# Editing a minibinder against a DUF6894 family protein

The target is a DUF6894 family protein from Lichenihabitans.

Target sequence: MPRFHFNVYDGVTRIDQEGIQLDDLKTARANGIRLAGALLAEKADEDPACSDWWLEITDGRGMILYRVDIGVSESAAIPR

Starting binder: SKKEKKKKARKLWKKVQKRVKKKKKKIKKIKKLSEKIADIFFGMKLAAYRMVYRYVRRGMSEEEALKALDKILDRMEELAKKQ

Predicted structure:
Amino acid sequence: MPRFHFNVYDGVTRIDQEGIQLDDLKTARANGIRLAGALLAEKADEDPACSDWWLEITDGRGMILYRVDIGVSESAAIPR
Amino acid sequence: SKKEKKKKARKLWKKVQKRVKKKKKKIKKIKKLSEKIADIFFGMKLAAYRMVYRYVRRGMSEEEALKALDKILDRMEELAKKQ
Repeated sequence: MPRFHFNVYDGVTRIDQEGIQLDDLKTARANGIRLAGALLAEKADEDPACSDWWLEITDGRGMILYRVDIGVSESAAIPR
Repeated sequence: SKKEKKKKARKLWKKVQKRVKKKKKKIKKIKKLSEKIADIFFGMKLAAYRMVYRYVRRGMSEEEALKALDKILDRMEELAKKQ
């Protein structure tokens, strides 16, 4: 089983040092999307002026295989 | 300071990863890797990410985050033993 690392960059760089063995890249991508969705849900109670963040899926050599970018923007027309 | 909090969060991230690794190693001694076991391991990784996030953003202390993580990991170990 190949090993994949799920690194998160959301103001605190979190390198997944051990990684996890998964069947294939398709499974890793699905899990990465699930992880990104779960972390996005954790941020639901924060002020939406938060920074963009992203997640990278790498192989054991550190090659970036897949990237999930989460962008949050607010209309300039919204009164404060 | 933001820089000091980031440094502490990186240290906490290392601690949560060690605890996940230790738990996975214990389970691997008694269970073959399968789709269900891999799902449980991924859930452990998710819990580690959540605890560091909660430390950084929700005012959870390091002690609270590690205790909450350990409790989740213990439950996931029991789930793995039933597989």

Every structure and outcome here is predicted, and none is measured.

## Design 1

What happens when binder Tyr49 goes to Thr and Arg58 to Tyr? Tyr49 lies against target Val8, Arg14 and Leu35 and hydrogen-bonds to Phe6's backbone, while Arg58 forms a salt bridge with target Glu42.

Computed binding falls far below that of the start. Thr49 touches target Leu35 and Leu39 but loses Phe6 and Val8, and Tyr58 keeps only a backbone hydrogen bond to Glu42. Either loss could be responsible.

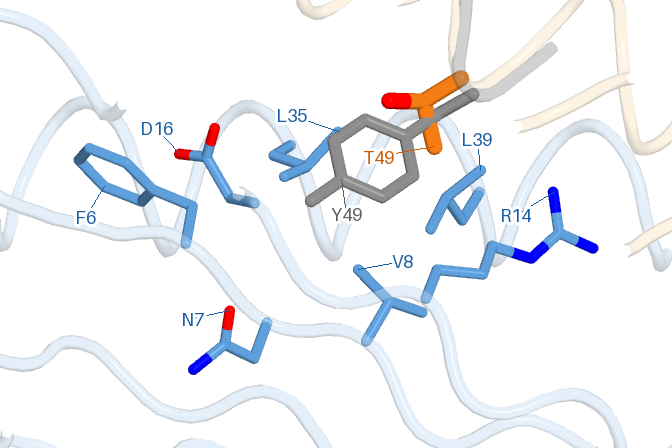
Tyr49 to Thr (old side chain gray, new orange), with target residues including Phe6, Val8, Arg14 and Leu35 in blue. Here and below, any dashes link polar atoms that lie close in one sampled model; the description keeps to bonds found in a majority of the models.

## Design 2

How do Arg10 to Tyr and Lys21 to Asn fare? Arg10 grazes target Val12 and Thr13, and Lys21 rests against target Glu18.

The design ranks far worse, with no reliable placement on the target. Removing positive charges may hurt against this acidic protein.

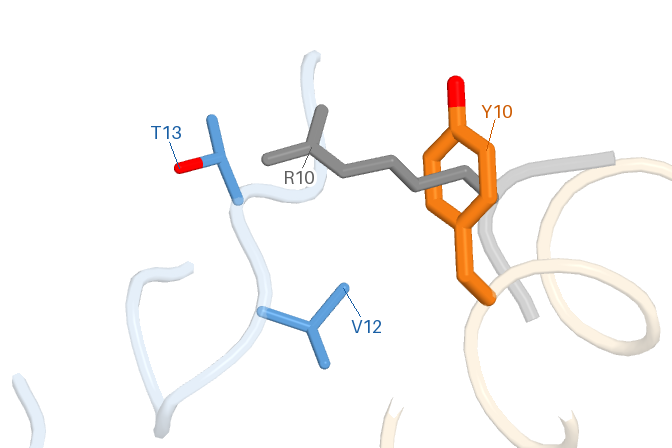
Arg10 to Tyr, beside target Val12 and Thr13.

## Design 3

What about Gln17 to Met with Arg57 to Lys? Binder Gln17 hydrogen-bonds to the target backbone at Ile15 and Gln17, and Arg57 pairs with target Glu46.

This comes out far behind in the prediction, and its pose is uncertain. Methionine lacks glutamine's hydrogen-bonding amide, a plausible cost, though lysine's shorter reach may also matter.

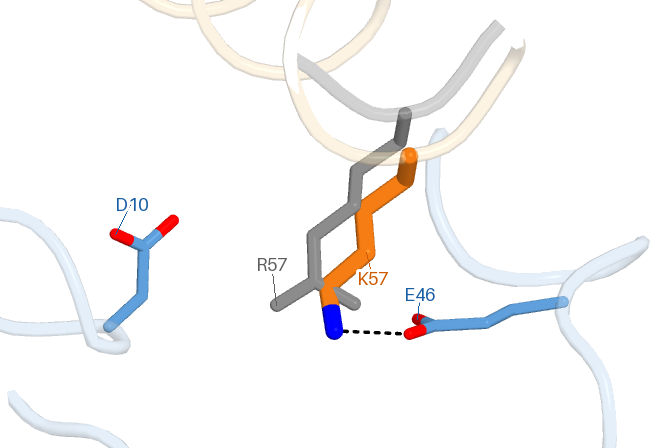
Arg57 to Lys, near target Asp10 and Glu46.

## Design 4

What does Lys32 to Pro do? This lysine sits in the loop between the binder's first two helices and makes no lasting target contact.

The design ranks better and becomes the current lead. Pro32 also stays off the target, so contacts do not explain the gain. Proline's restricted backbone may steady the loop.

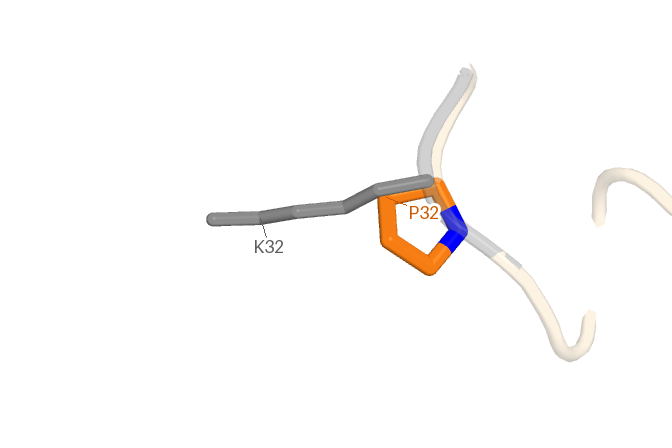
Lys32 to Pro, with no target residue near enough to show.

## Design 5

What follows from Leu33 to Val and Phe42 to Asn? Leu33 touches target Met1 and Gln21, while Phe42, on the second helix, nestles among target Phe6, Ile20, Asn31 and Leu35.

Computed binding drops sharply. Val33 loses steady contact, and Asn42 makes only a hydrogen bond to target Asn31. A small polar residue probably suits this mostly hydrophobic patch poorly, although both edits remove packing.

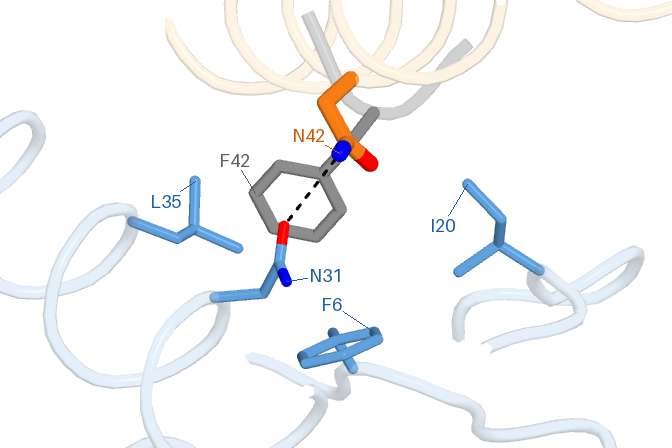
Phe42 to Asn, among target Phe6, Ile20, Asn31 and Leu35.

## Design 6

How does the binder respond to Ala9 to Tyr and Lys24 to Tyr, both on the first helix? Ala9 meets target Val12, and Lys24 forms a salt bridge with target Glu18.

It becomes a much poorer predicted binder, without a dependable pose. Crowding at position 9 or the lost charge at 24 could explain this.

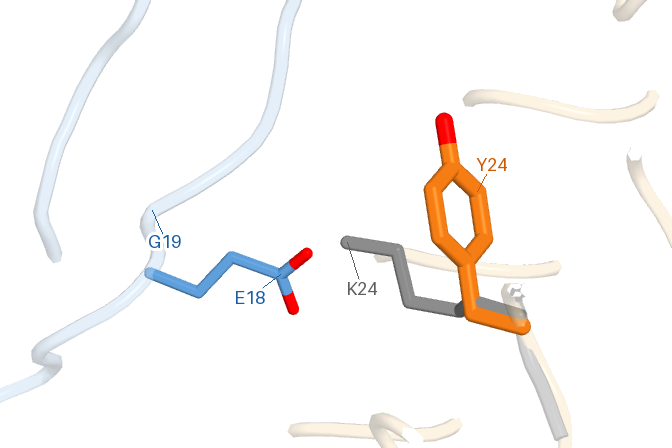
Lys24 to Tyr, overlaid on the earlier pose, near target Glu18 and Gly19.

## Design 7

And Ala9 to Val with Trp13 to Tyr? Ala9 sits against target Val12, while Trp13 covers target Arg14 and Ile15 and hydrogen-bonds to the latter's backbone.

The pair ranks far worse. Tyr13 keeps the same partners, but Val9 only brushes Val12. Binder Gln17 and Arg58 also lose hydrogen bonds to the target backbone, suggesting a wider shift in fit.

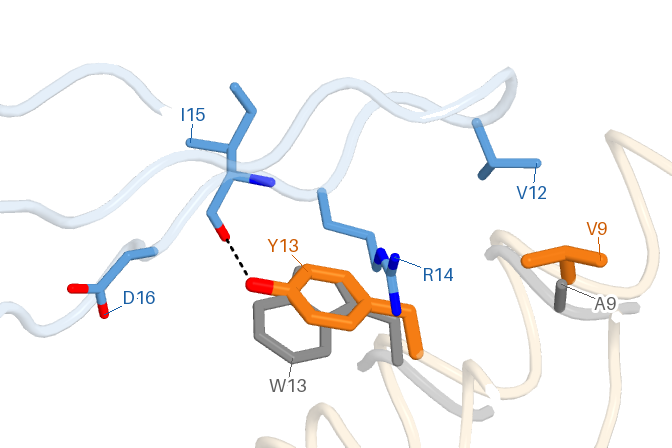
Trp13 to Tyr and Ala9 to Val, along target Val12, Arg14 and Ile15.

## Design 8

What does Arg50 to His do alone? Arg50 lies along target Glu42 and forms a salt bridge with it.

Computed binding goes down steeply. His50 touches target Ala38 and hydrogen-bonds to Glu42, but histidine is mostly neutral, so the missing positive charge is the likely cost.

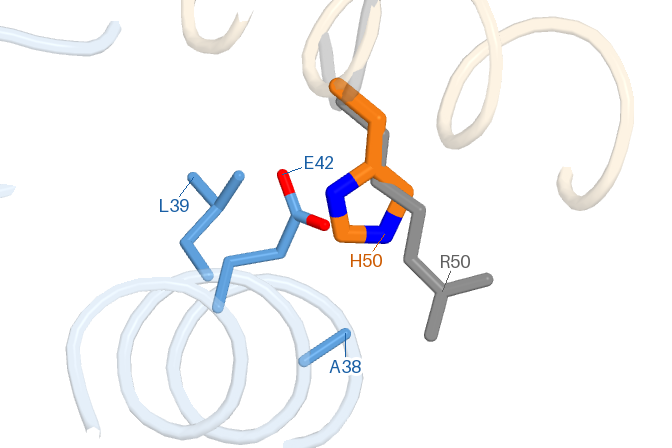
Arg50 to His, beside target Ala38, Leu39 and Glu42.

## Design 9

How does Tyr49 to Ser fare? In the current lead, the tyrosine fits among target Phe6, Val8, Arg14 and Leu35.

It lands far behind in the prediction. Ser49 hydrogen-bonds to target Arg14 but provides none of that packing. As Thr49 also suggested, this site seems to need a large ring to fill it.

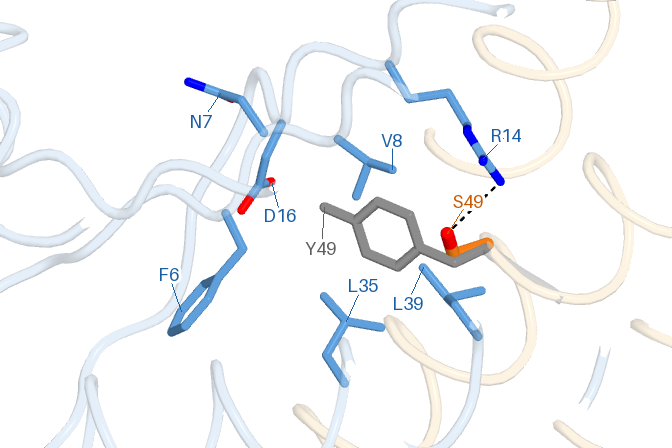
Tyr49 to Ser, among target Phe6, Val8, Arg14 and Leu35.

## Design 10

What comes of Lys6 to Asp? Early in the first helix, Lys6 hydrogen-bonds to the backbone of target Gly11.

The design ranks worse. Asp6 only skims target Gly11 and Val12. Its side chain cannot donate the hydrogen bond, and its negative charge may be unwelcome on an acidic target.

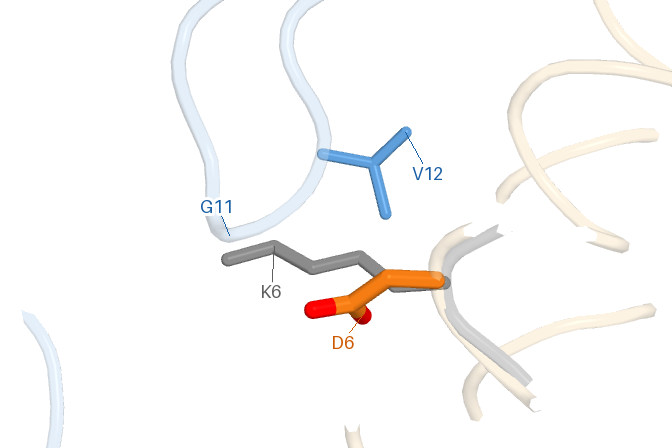
Lys6 to Asp, near target Gly11 and Val12.

## Design 11

What about Arg50 to Ala, another edit to this salt-bridge partner of target Glu42?

The result is a far poorer predicted binder. Ala50 still touches Glu42, but as with histidine, contact without positive charge appears insufficient.

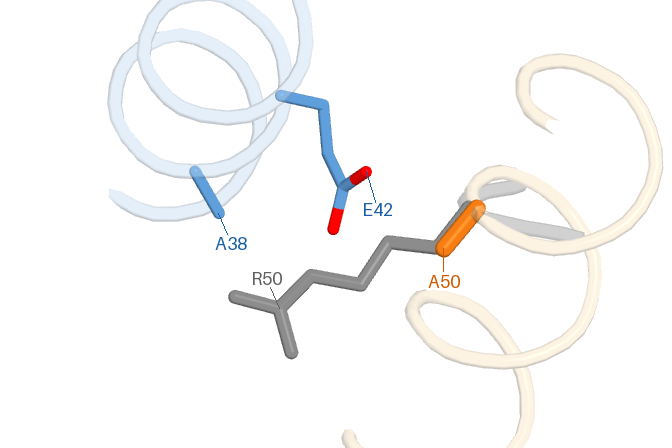
Arg50 to Ala, beside target Ala38 and Glu42.

## Design 12

How do Arg10 to Glu and Leu46 to His work out? Arg10 is at the fringe of target Val12 and Thr13, and Leu46 presses against target Leu35 and Ala38.

They come out far behind in the prediction, which settles on no clear pose. The reversed charge, a polar ring on a hydrophobic surface, or both may be responsible.

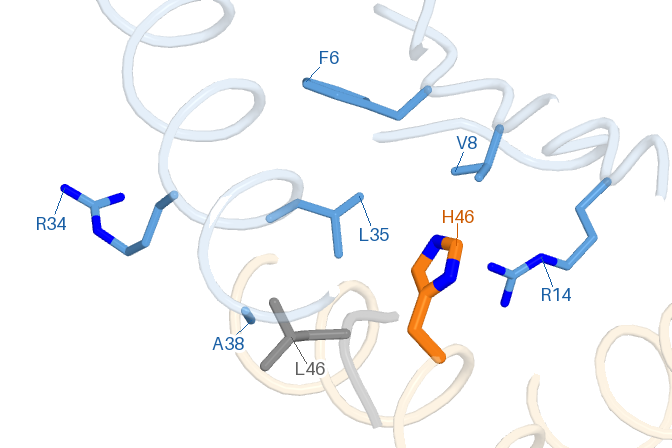
Leu46 to His, with target residues including Leu35 and Ala38.

## Design 13

What is the effect of Tyr53 to Glu? The tyrosine lies across target Glu42 and Lys43 and hydrogen-bonds to target Glu46.

Computed binding plunges, and the binder cannot be placed reliably. The edit probably both removes ring packing and sets a repelling charge among the target's glutamates.

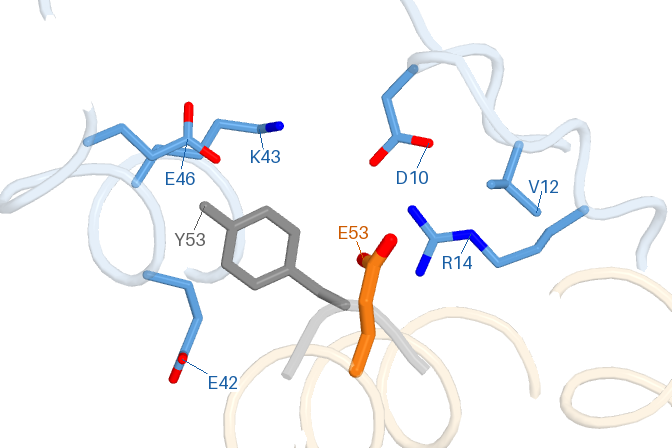
Tyr53 to Glu, overlaid on the earlier pose, near target Glu42, Lys43 and Glu46.

## Design 14

And Lys21 to Glu with Arg54 to Tyr? Lys21 contacts target Glu18, and Arg54 forms a salt bridge with target Glu42.

This ranks much worse and yields no trustworthy pose. Each edit removes a positive charge facing a glutamate, so poorer charge matching is a likely cause.

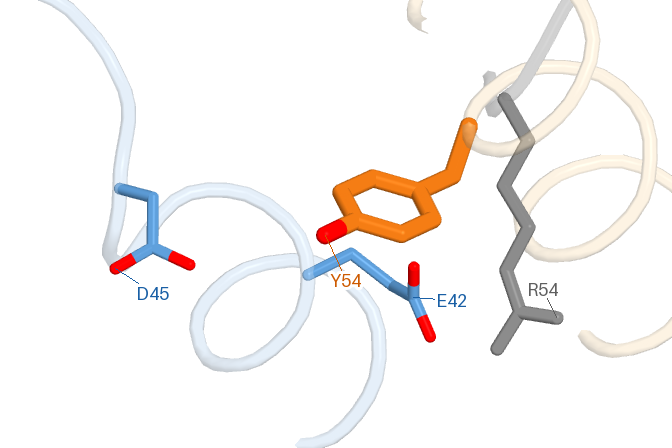
Arg54 to Tyr, overlaid on the earlier pose, near target Glu42 and Asp45.

## Design 15

What happens with Leu33 to Trp and Arg50 to Lys? Leu33 reaches from the loop to target Met1 and Gln21, and Arg50 pairs with target Glu42.

Computed binding goes up, and both edits join Pro32 in the current lead. Trp33 lies against target Met1 and Asp23 and hydrogen-bonds to Gln21's backbone. Lys50 touches Glu42 without the salt bridge but, unlike histidine or alanine, stays positive. The larger ring may help while lysine is tolerated, though neither is tested alone.

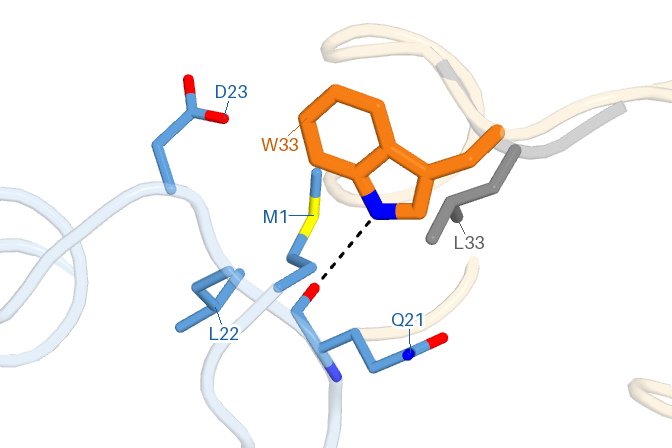
Leu33 to Trp, beside target Met1, Gln21 and Asp23.

## Design 16

How do Gln17 to Leu and Phe41 to Trp fare? Binder Gln17 bonds to the target backbone at Ile15 and Gln17, while Phe41 now only grazes target Ile20.

The design is a poorer predicted binder. Leu17 loses those hydrogen bonds, binder Lys24 loses its bond to target Gly19, and Trp41 adds no packing. The lost backbone bonds are a plausible reason.

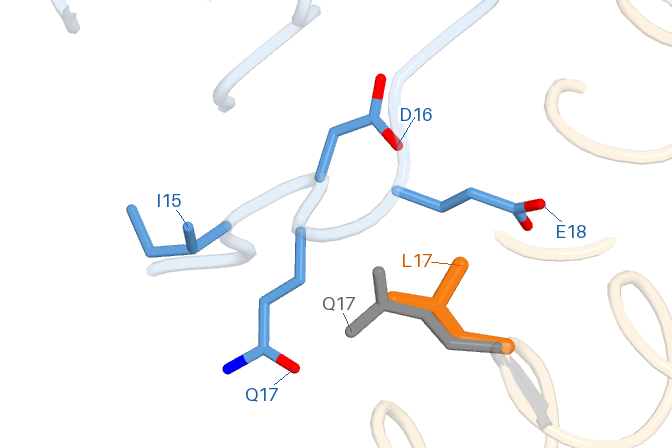
Binder Gln17 to Leu, along target Ile15 through Glu18.

## Design 17

What do Glu35 to Lys and Leu46 to Ile bring? Binder Glu35 sits near the similarly charged target Asp23, and Leu46 contacts target Leu35 and Ala38.

The design comes out ahead in the prediction and becomes the current lead. Lys35 forms a salt bridge with Asp23, while Ile46 keeps target Leu35 but loses Ala38. Turning repulsion into attraction may explain the gain, though the edits are not separated.

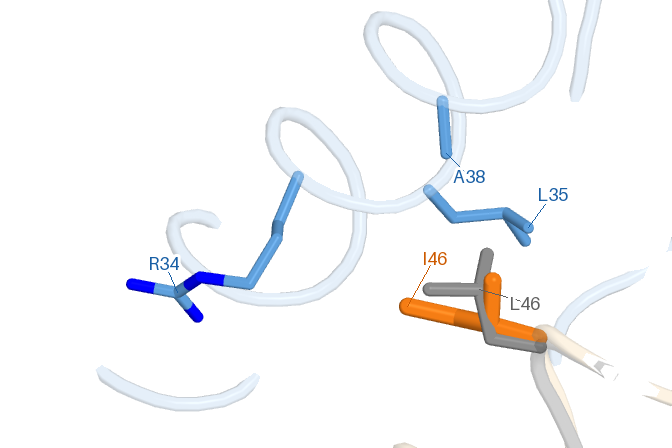
Leu46 to Ile, beside target Arg34, Leu35 and Ala38.

## Design 18

What does Lys6 to Arg do? In the current lead, Lys6 makes only glancing contact with target Gly11.

Computed binding is about unchanged, and the edit is not kept. Arg6 hydrogen-bonds to Gly11's backbone without evident benefit. Given the result with aspartate, charge may matter more here than that bond.

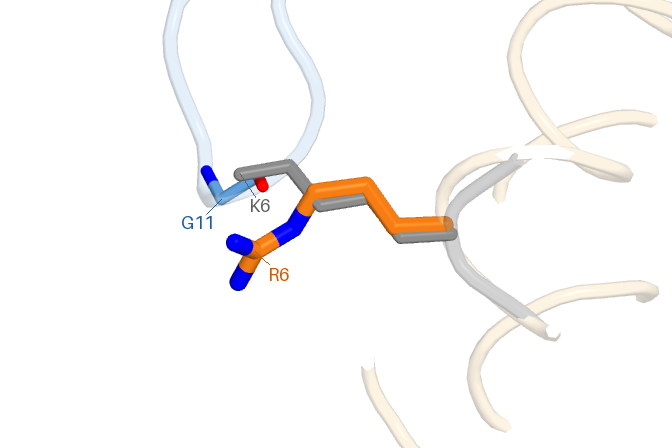
Lys6 to Arg, near target Gly11.

## What does this target want from a binder?

Design 17 is the best overall and a far better predicted binder than the start. It carries Lys32 to Pro, Leu33 to Trp, Glu35 to Lys, Leu46 to Ile and Arg50 to Lys.

Final binder: SKKEKKKKARKLWKKVQKRVKKKKKKIKKIKPWSKKIADIFFGMKIAAYKMVYRYVRRGMSEEEALKALDKILDRMEELAKKQ

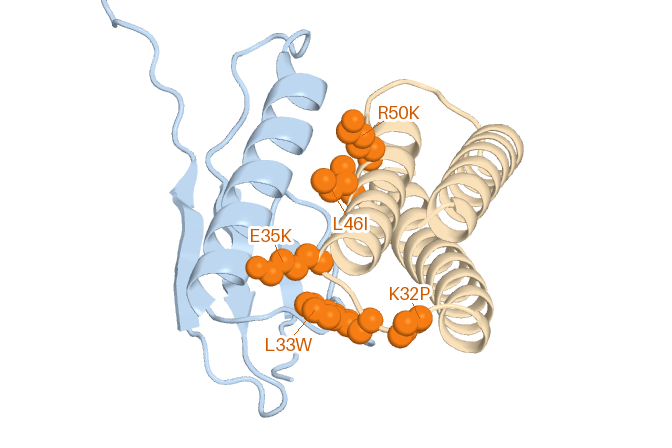
The final complex, with the target pale blue, the binder pale orange and the changed side chains as orange spheres.

The predictions favor a hydrophobic center on the binder's second helix, where Phe42, Ile46 and Tyr49 together cover target Phe6, Val8, Ile20 and Leu35. Beside it, Tyr53 lies over target Glu42 and Lys43. Single edits support both tyrosines, while the evidence for positions 42 and 46 comes from paired edits.

On the first helix, paired edits point to keeping a small Ala9, a broad Trp13 and a hydrogen-bonding Gln17 along the target loop from Val12 to Gln17. In the binder's own loop, the predictions favor Pro32 and, less certainly, Trp33.

Around the edge they favor positive side chains: binder positions 21 and 24 facing target Glu18, 35 facing Asp23, 50, 54 and 58 facing Glu42, and 57 facing Glu46. They argue against shrinking the central rings, putting polar residues on the hydrophobic patch, neutralizing position 50, or adding negative charge to the binding face.